User: The target is an anti-sigma factor antagonist from Oleidesulfovibrio, possibly a single domain of it, and the binder is a nanobody.

Target sequence: MGGLSVEQQGDILHLGVDGELTQQVVPAIRKQCDKLLEIGVFTHLVVDLSGVPFIDSSGIGLLVSINSRLKGGGKHMLLYRPSDQAVKTLDLVQLLDFFTIIHTEDELLTVVGS

Starting nanobody: QVKLQQSGGGLVQPGGSLRLSCAASESIRNIDDMGWYRQAPGNQRELVATILDSPLTKYADSVKGRFTISRDNAKNTVYLQMNNLEPGDTAVYYCNLEKFGLYTPDENYWGQGTQVTVSS

Modelled complex:
């Protein structure tokens, strides 16, 4: 059973996804993201992908749309601990450099602090 | 079925304070929205405040700085602290829970309502 969690710590909004990130769940996650972007006061959105074993083209499209919207509002999105499958899929469609990918909390602190 | 039990409310003079409480019969996750709406006679129900998790809150402009929403997930309870009350705050206040559904539609639950009356 998949899940979505949210937590804000200072200026960092954490969005955790547990389960496959595919077309079945994209509409629900988009709706929740729209709500979070409306009410949240933050500078960085961290999308925690450590619980996501598989992502398809719909999931990638969602991440692209959120990243673009955040950039338009002067905010930043970070992908945290994507699976090997997610990294390879992003690389295959030439979107790996489009995202800021981090794997450790130290990297997170470095990116947020710059 | 989630049941929402409201408490608090009543009659108060302008400038006074009240605290509303709303307890849910089930555990409330940090992805679920809780909030307060109000309805004065002859008007549509309007948003007062919502809270997803602290500090993710939203307030109607008319109550900003005077009202504070909070939640205690251990008690499955949301609170509305209303300070510096004005006659325009007179309404029936309703607690709302919107449960997020990843694979299912969202579910909406409403409390029974409580009257808040602000008059001199």
């Amino acid at each position: 059973m998949g899940g979505l969690s949210v937590e804000q710590q200072g200026d960092i909004l954490h969005l955790g996804v547990d389960g496959e990130l595919t077309q079945q769940v994209v509409p629900a996650i988009r709706k929740q993201c729209d709500k979070l972007l409306e009410i949240g006061v933050f500078t960085h959105l961290v999308v925690d992908l450590s619980g996501v074993p598989f992502i398809d083209s719909s999931g990638i499209g969602l991440l692209v749309s959120i990243n673009s919207r955040l950039k338009g509002g002067g905010k930043h999105m970070l992908l945290y601990r994507p699976s090997d499958q997610a990294v390879k899929t992003l690389d295959l469609v030439q979107l790996l450099d489009f995202f800021t990918i981090i794997h450790t909390e130290d990297e997170l602190l470095t990116v947020v602090g710059s | 079925q989630v049941k929402l039990q409201q408490s608090g409310g009543g009659l108060v003079q302008p400038g006074g304070s009240l605290r509303l409480s709303c307890a849910a019969s089930e555990s409330i996750r940090n992805i679920d929205d809780m909030g307060w709406y109000r309805q004065a006679p002859g008007n549509q129900r309007e948003l007062v405040a919502t809270i997803l998790d602290s500090p993710l809150t939203k307030y109607a402009d008319s109550v900003k700085g005077r009202f504070t929403i909070s939640r205690d997930n251990a008690k499955n309870t949301v609170y509305l602290q209303m300070n510096n009350l004005e006659p325009g705050d007179t309404a029936v206040y309703y607690c709302n829970l919107e449960k997020f559904g990843l694979y299912t539609p969202d579910e909406n639950y409403w409390g029974q309502g409580t009257q808040v009356t602000v008059s001199s």

What does the site look like?

Reply: It spans a strand around target L4 and V6 and a helical face bearing V25, I29 and L36, with charged K31 and K35 alongside. The nanobody's CDR1 meets the strand, CDR2 lies toward the target's L36 and I39, and CDR3 toward its V25. Numbering is sequential along each chain, without an antibody scheme. All structures and binding outcomes here are computed, not measured.

User: The first step mutates the nanobody with I31L+F100T+L102M. What happens?

Reply: Predicted binding is weaker, and the model cannot place the variant reliably. I31 and F100 originally meet target L4 and Q32, and L102 meets target V25 and I29. Reshaping them, especially trading a ring for small, polar threonine, may loosen this hydrophobic fit.

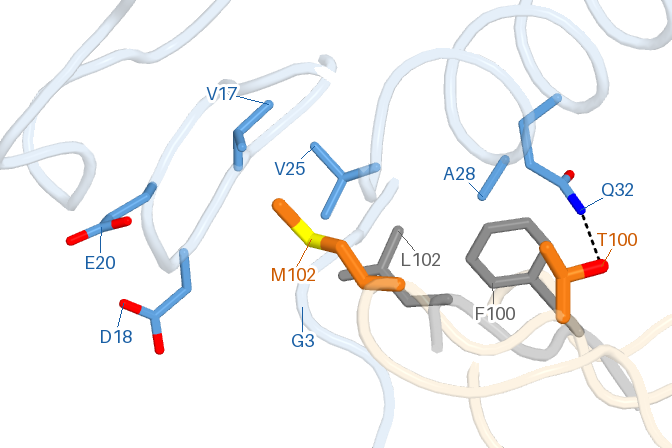
L102M and F100T near target V25, A28 and Q32, with old side chains gray, new ones orange and target residues blue. Only one of the repeated predictions is pictured each time, with dashes for its possible hydrogen bonds; some don't hold up in repeat predictions, and the text doesn't count them.

User: What about L52P+Y103D?

Reply: It ranks far worse, with no dependable pose. In the starting design, L52 rests against target V6 and L36, and Y103 against target G2, Q24 and V25. Proline could distort CDR2, while aspartate replaces an aromatic surface with a charge that is costly to bury.

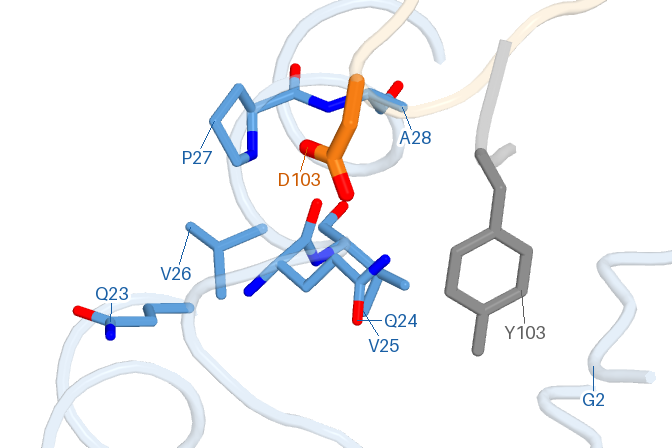
Y103D overlaid on the earlier pose, near target Q24 and V25.

User: And I31V+G101N?

Reply: The modelled interface improves, making this the current lead. V31 keeps its contacts with target L4, S5 and V6 and its backbone hydrogen bond to target Q32, though it stops packing against Q32. CDR3 position 101 only grazes target A28 either way. No added contact explains the gain.

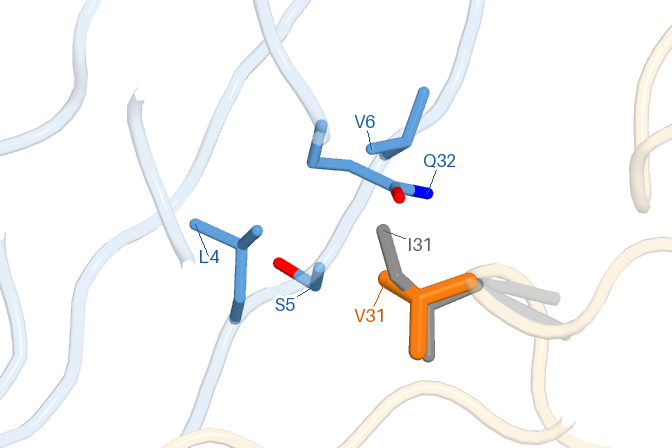
I31V beside target L4, S5, V6 and Q32.

User: How does N30S+L52I+D106N compare?

Reply: Predicted binding is essentially unchanged, so the lead stays. S30 preserves the hydrogen bond to the target's V6 backbone, and I52 sits more firmly against target L36 and I39. However, the salt bridges from D106 and E98 to target K31 disappear, perhaps offsetting that packing.

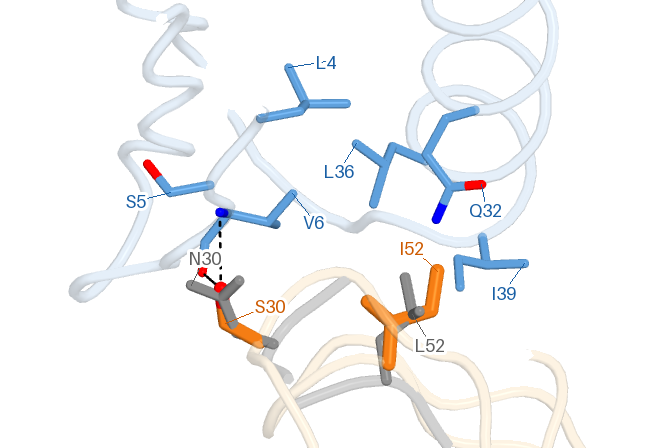
L52I and N30S with target V6, L36 and I39.

User: What does N30S+S54D+T104G do?

Reply: The modelled interaction gets stronger, and this becomes the current lead. S30 both hydrogen-bonds to target V6 and nestles against it. Positions 54 in CDR2 and 104 in CDR3 make no lasting contact before or after, so any contribution may come through loop shape or charge.

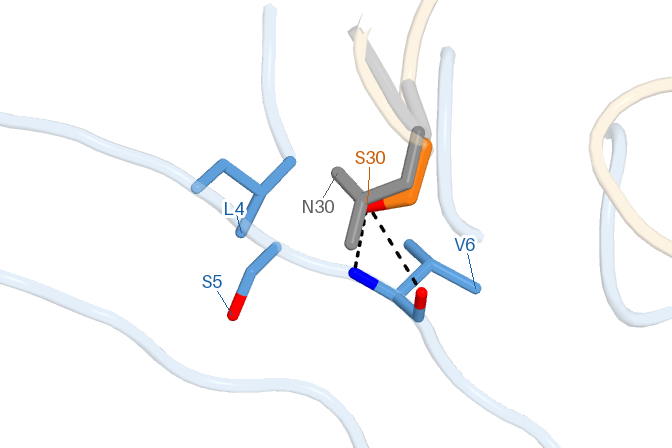
N30S next to target L4, S5 and V6.

User: What comes of V31L+D33S+L102H?

Reply: This is expected to be a much weaker binder, and its placement is uncertain. Leucine may crowd V31's spot against target L4 and S5, serine removes a negative charge near target K35, and histidine brings polarity to L102's greasy patch at target V25 and I29.

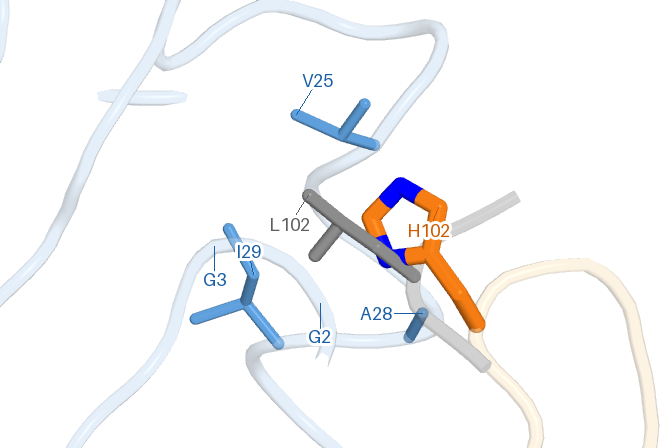
L102H among target G2, V25 and I29.

User: How about V31I+T57N+Y103F?

Reply: The modelled interface deteriorates sharply, leaving no trustworthy pose. CDR2's T57 only brushes target I39 in the lead, and phenylalanine retains the ring that lies against target Q24 and V25. Isoleucine at 31 is accommodated in the starting design, so the size of this loss is hard to explain.

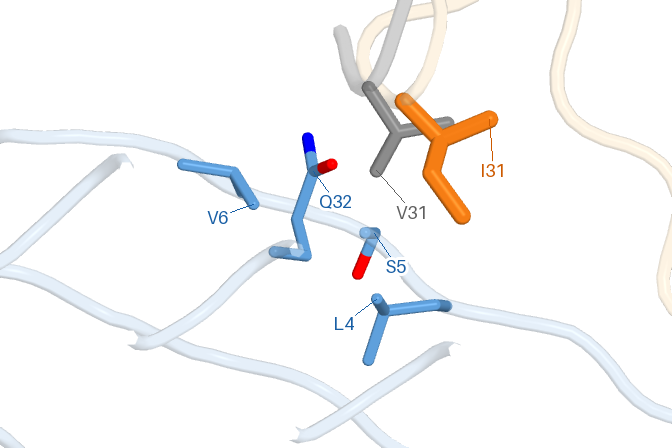
V31I superimposed on the earlier pose, beside target L4, V6 and Q32.

User: And V31Y+L52I?

Reply: Predicted binding is much weaker, without a settled pose. Since I52 fits near target L36 and I39 in an earlier variant, suspicion falls on tyrosine, which may be too bulky for V31's place between the target's strand and Q32.

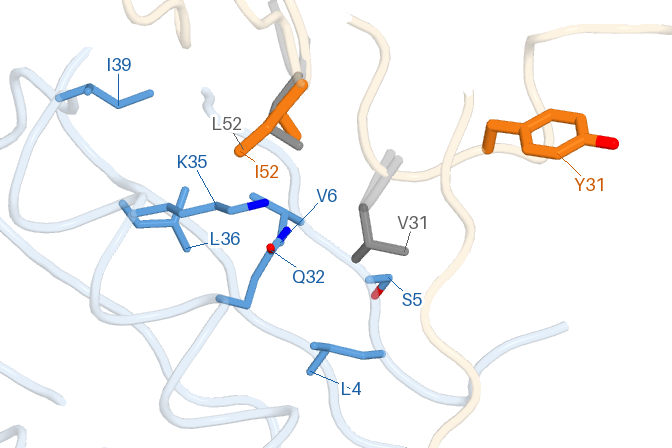
L52I and V31Y with target L4, Q32, L36 and I39.

User: Where does L52I+D53N+D106N land?

Reply: It ranks better and takes over as the current lead. I52 turns glancing contacts with target K35, L36 and I39 into close packing. N53 adds a hydrogen bond to the target's V6 backbone, using an amide donor that aspartate lacks. N106 gives up the salt bridge to target K31. The earlier tie also contains L52I+D106N, which points toward N53, although the backgrounds differ.

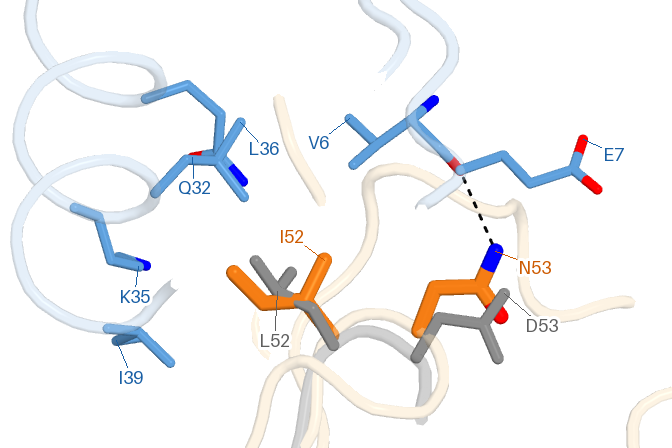
L52I and D53N near target V6, K35, L36 and I39.

User: What is the result of I52Y+K58H+Y103F?

Reply: The modelled interaction gets far weaker. Y52 gains hydrogen bonds to target Q32 and K35, and F103 reaches target M1, but H58 in CDR2 loses lysine's salt bridge to target E38 and most of its contact with I39. Those losses, or strain from the larger Y52, may outweigh the additions.

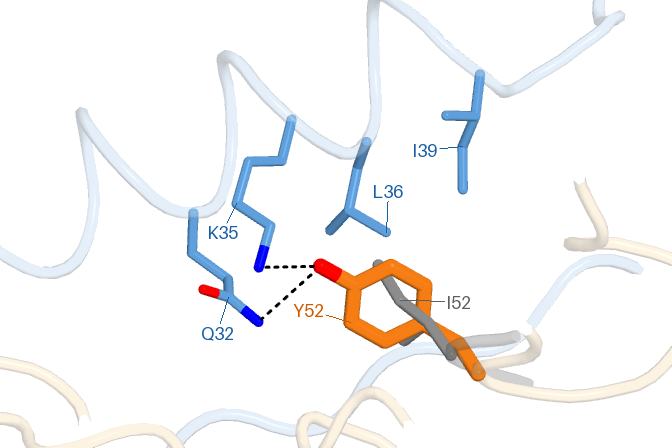
I52Y beside target Q32, K35, L36 and I39.

User: And L56I+L102D+N106W?

Reply: It ranks much worse, and no clear binding arrangement emerges. Aspartate puts charge where L102 covers target V25 and I29, a plausible cause. Isoleucine also reshapes CDR2's contact with target L13 and I39, and tryptophan adds bulk near target Q32.

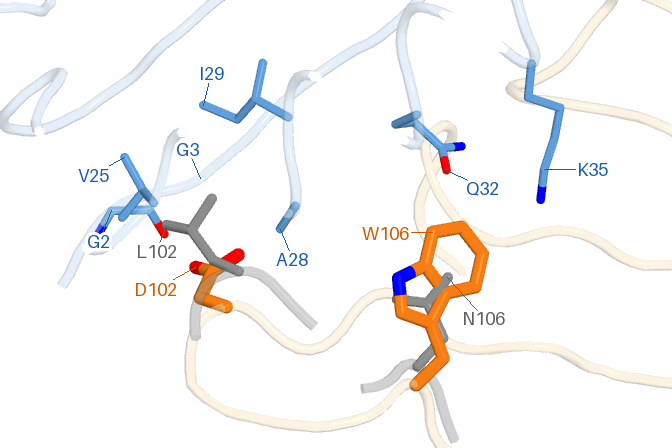
L102D and N106W laid over the earlier pose, near target V25, I29 and Q32.

User: How does R29S+D33E+E107T fare?

Reply: Predicted binding is stronger, so this is now the current lead. The longer E33 maintains the salt bridge to target K35, while positions 29 in CDR1 and 107 in CDR3 stay clear of the target. N106 and the G104 backbone gain hydrogen bonds to target K31, suggesting that CDR3 settles differently. K58's bridge to target E38 disappears, so it seems dispensable.

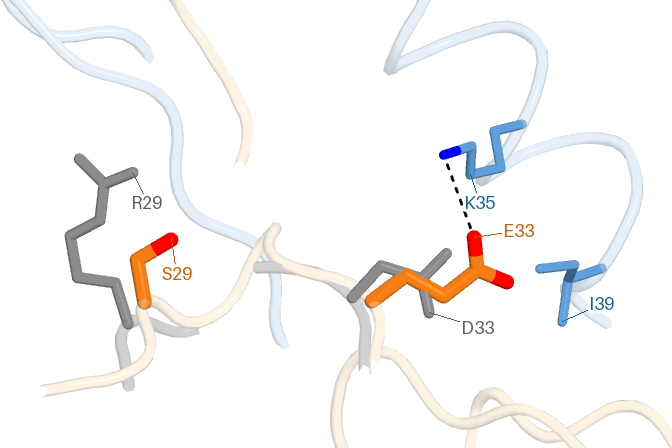
D33E and R29S with target K35 and I39.

User: What about E33Q+E98G+Y103G?

Reply: A far weaker binder is expected, with no reliable pose. The mutations remove the acids in CDR1 and CDR3 that pair with target K35, along with the ring against target V25. The added glycines may also make CDR3 floppier.

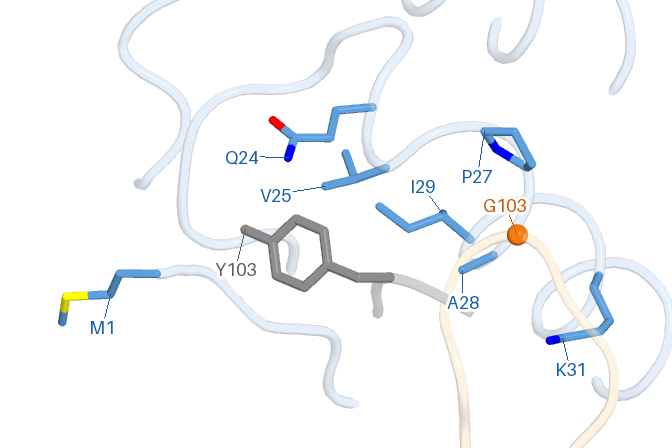
Y103G placed on the earlier pose, near target Q24 and V25.

User: And E98D+N101K+Y103W?

Reply: The modelled interface deteriorates. D98 still pairs with target K35, and W103 touches target Q24 as well as V25. K101 brings a positive charge close to target K31, so repulsion is possible, but the contacts leave the cause open.

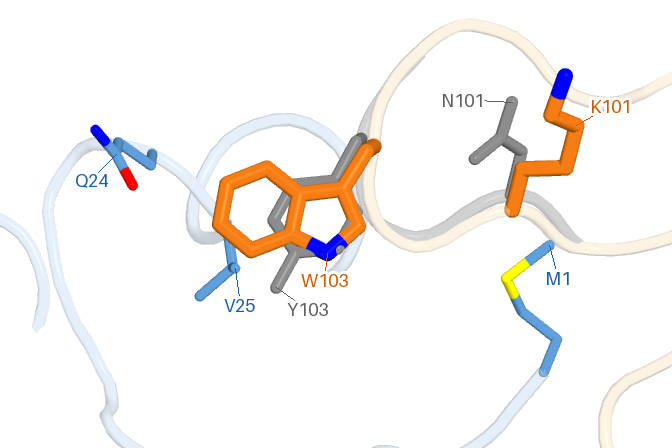
Y103W and N101K with target M1, Q24 and V25.

User: What happens with D54N+F100M+P105I?

Reply: Predicted binding is far weaker. M100 loses phenylalanine's contacts with target L4 and I29, and I105 loses proline's light touch on target K31, while position 54 still skims target Q8. V31's hydrogen bond to target Q32 and L102's contact with target V25 also vanish, suggesting that the ring or the rigid proline supports the wider fit.

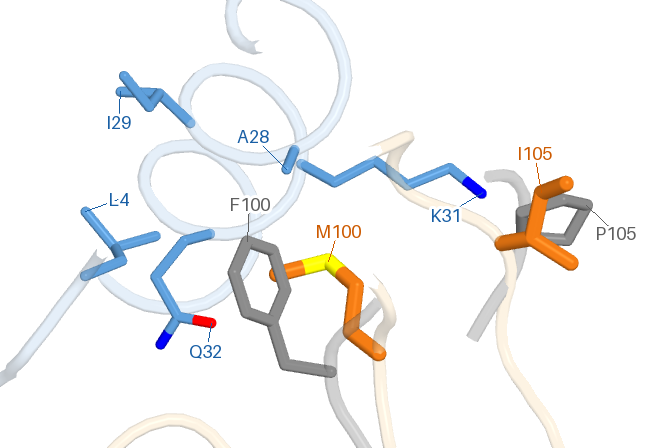
F100M and P105I near target L4, I29, K31 and Q32.

User: How about I52D+L56S+Y103W?

Reply: The modelled interaction gets much weaker, and the pose is unresolved. I52 covers target L36 and I39, and L56 covers target V6 and L13, surfaces poorly suited to small polar groups. W103 keeps a pose in an earlier variant, so the CDR2 mutations seem likelier causes.

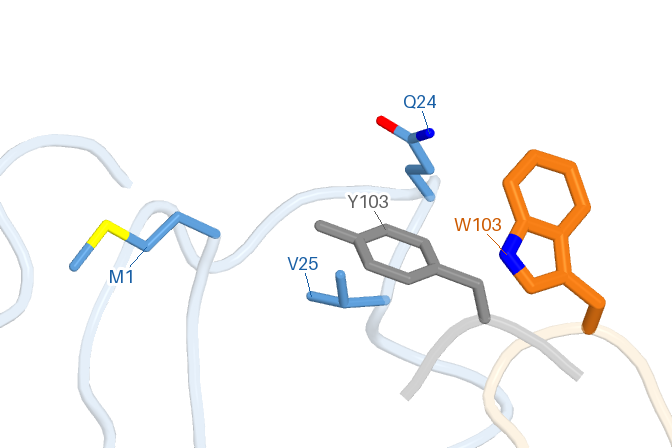
Y103W overlaid on the earlier pose, beside target M1, Q24 and V25.

User: And E33Q+L102S?

Reply: It ranks worse. Neutral Q33 cannot form the salt bridge to target K35. S102 hydrogen-bonds to the target's G2 backbone but no longer reaches its I29, and CDR3's hydrogen bonds to target K31 are lost. The new polar contact apparently fails to compensate.

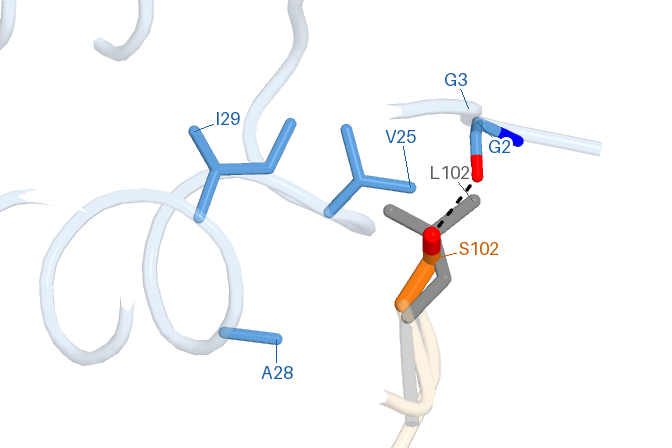
L102S near target G2, V25 and I29.

User: What does S30M+N101K+L102Y give?

Reply: The modelled interface deteriorates markedly. M30 lacks serine's hydroxyl and loses the hydrogen bond to target V6, while K101 merely grazes target A28. Y102 keeps leucine's contacts and adds a hydrogen bond to the target's E20 backbone, but F100 loses target I29 and G104 loses target K31, possibly because the larger ring shifts CDR3.

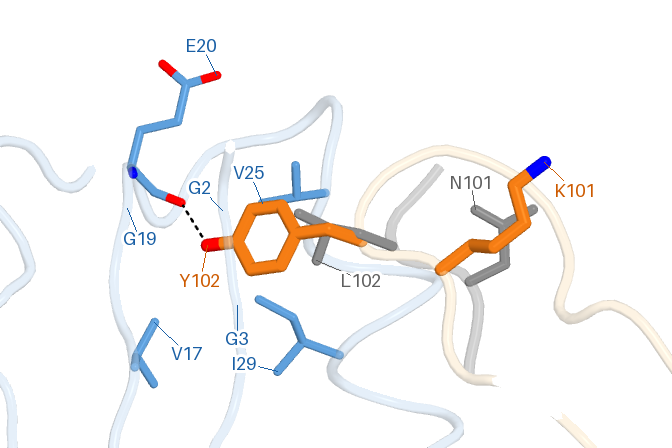
L102Y and N101K with target G2, E20, V25 and I29.

User: Which design is best overall?

Reply: The lead established by R29S+D33E+E107T, which also carries I31V+G101N, N30S+S54D+T104G and L52I+D53N+D106N. It is expected to be a much stronger binder than the start, and its interface is modelled with confidence.

Final nanobody: QVKLQQSGGGLVQPGGSLRLSCAASESISSVDEMGWYRQAPGNQRELVATIINDPLTKYADSVKGRFTISRDNAKNTVYLQMNNLEPGDTAVYYCNLEKFNLYGPNTNYWGQGTQVTVSS

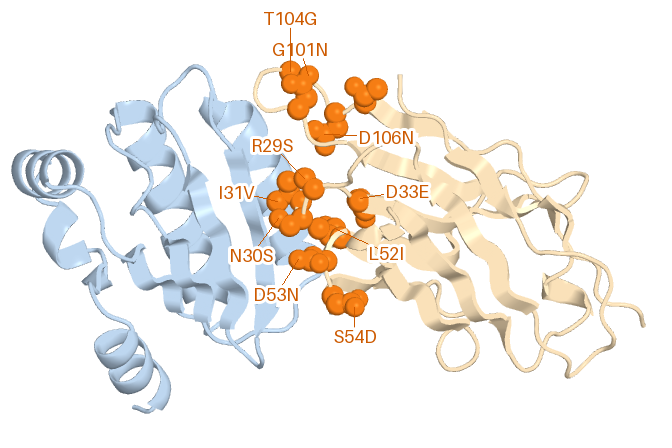
The final complex, with the target pale blue, the binder pale orange and side chains that differ from the start as orange spheres.

User: So what does this target want from a binder?

Reply: The predictions favor hydrophobic side chains of the right shape. On the nanobody, that means compact V31 against the target's strand, I52 against target L36 and I39, and L56 against target V6 and L13. In CDR3, F100 spans target L4 and I29, while L102 and Y103 cover target V25.

Around these, they favor small hydrogen-bond donors, S30 and N53, at the target's V6 backbone, and acidic E33 and E98 at target K35. N106 and the G104 backbone provide neutral partners for target K31.

They disfavor bulk at binder position 31, polar or charged replacements for the hydrophobic residues, and removing the acids facing target K35. Every variant replacing F100, L102 or Y103 ranks worse, even when it adds hydrogen bonds. Because the mutations always come in groups, these preferences remain inferences about individual positions.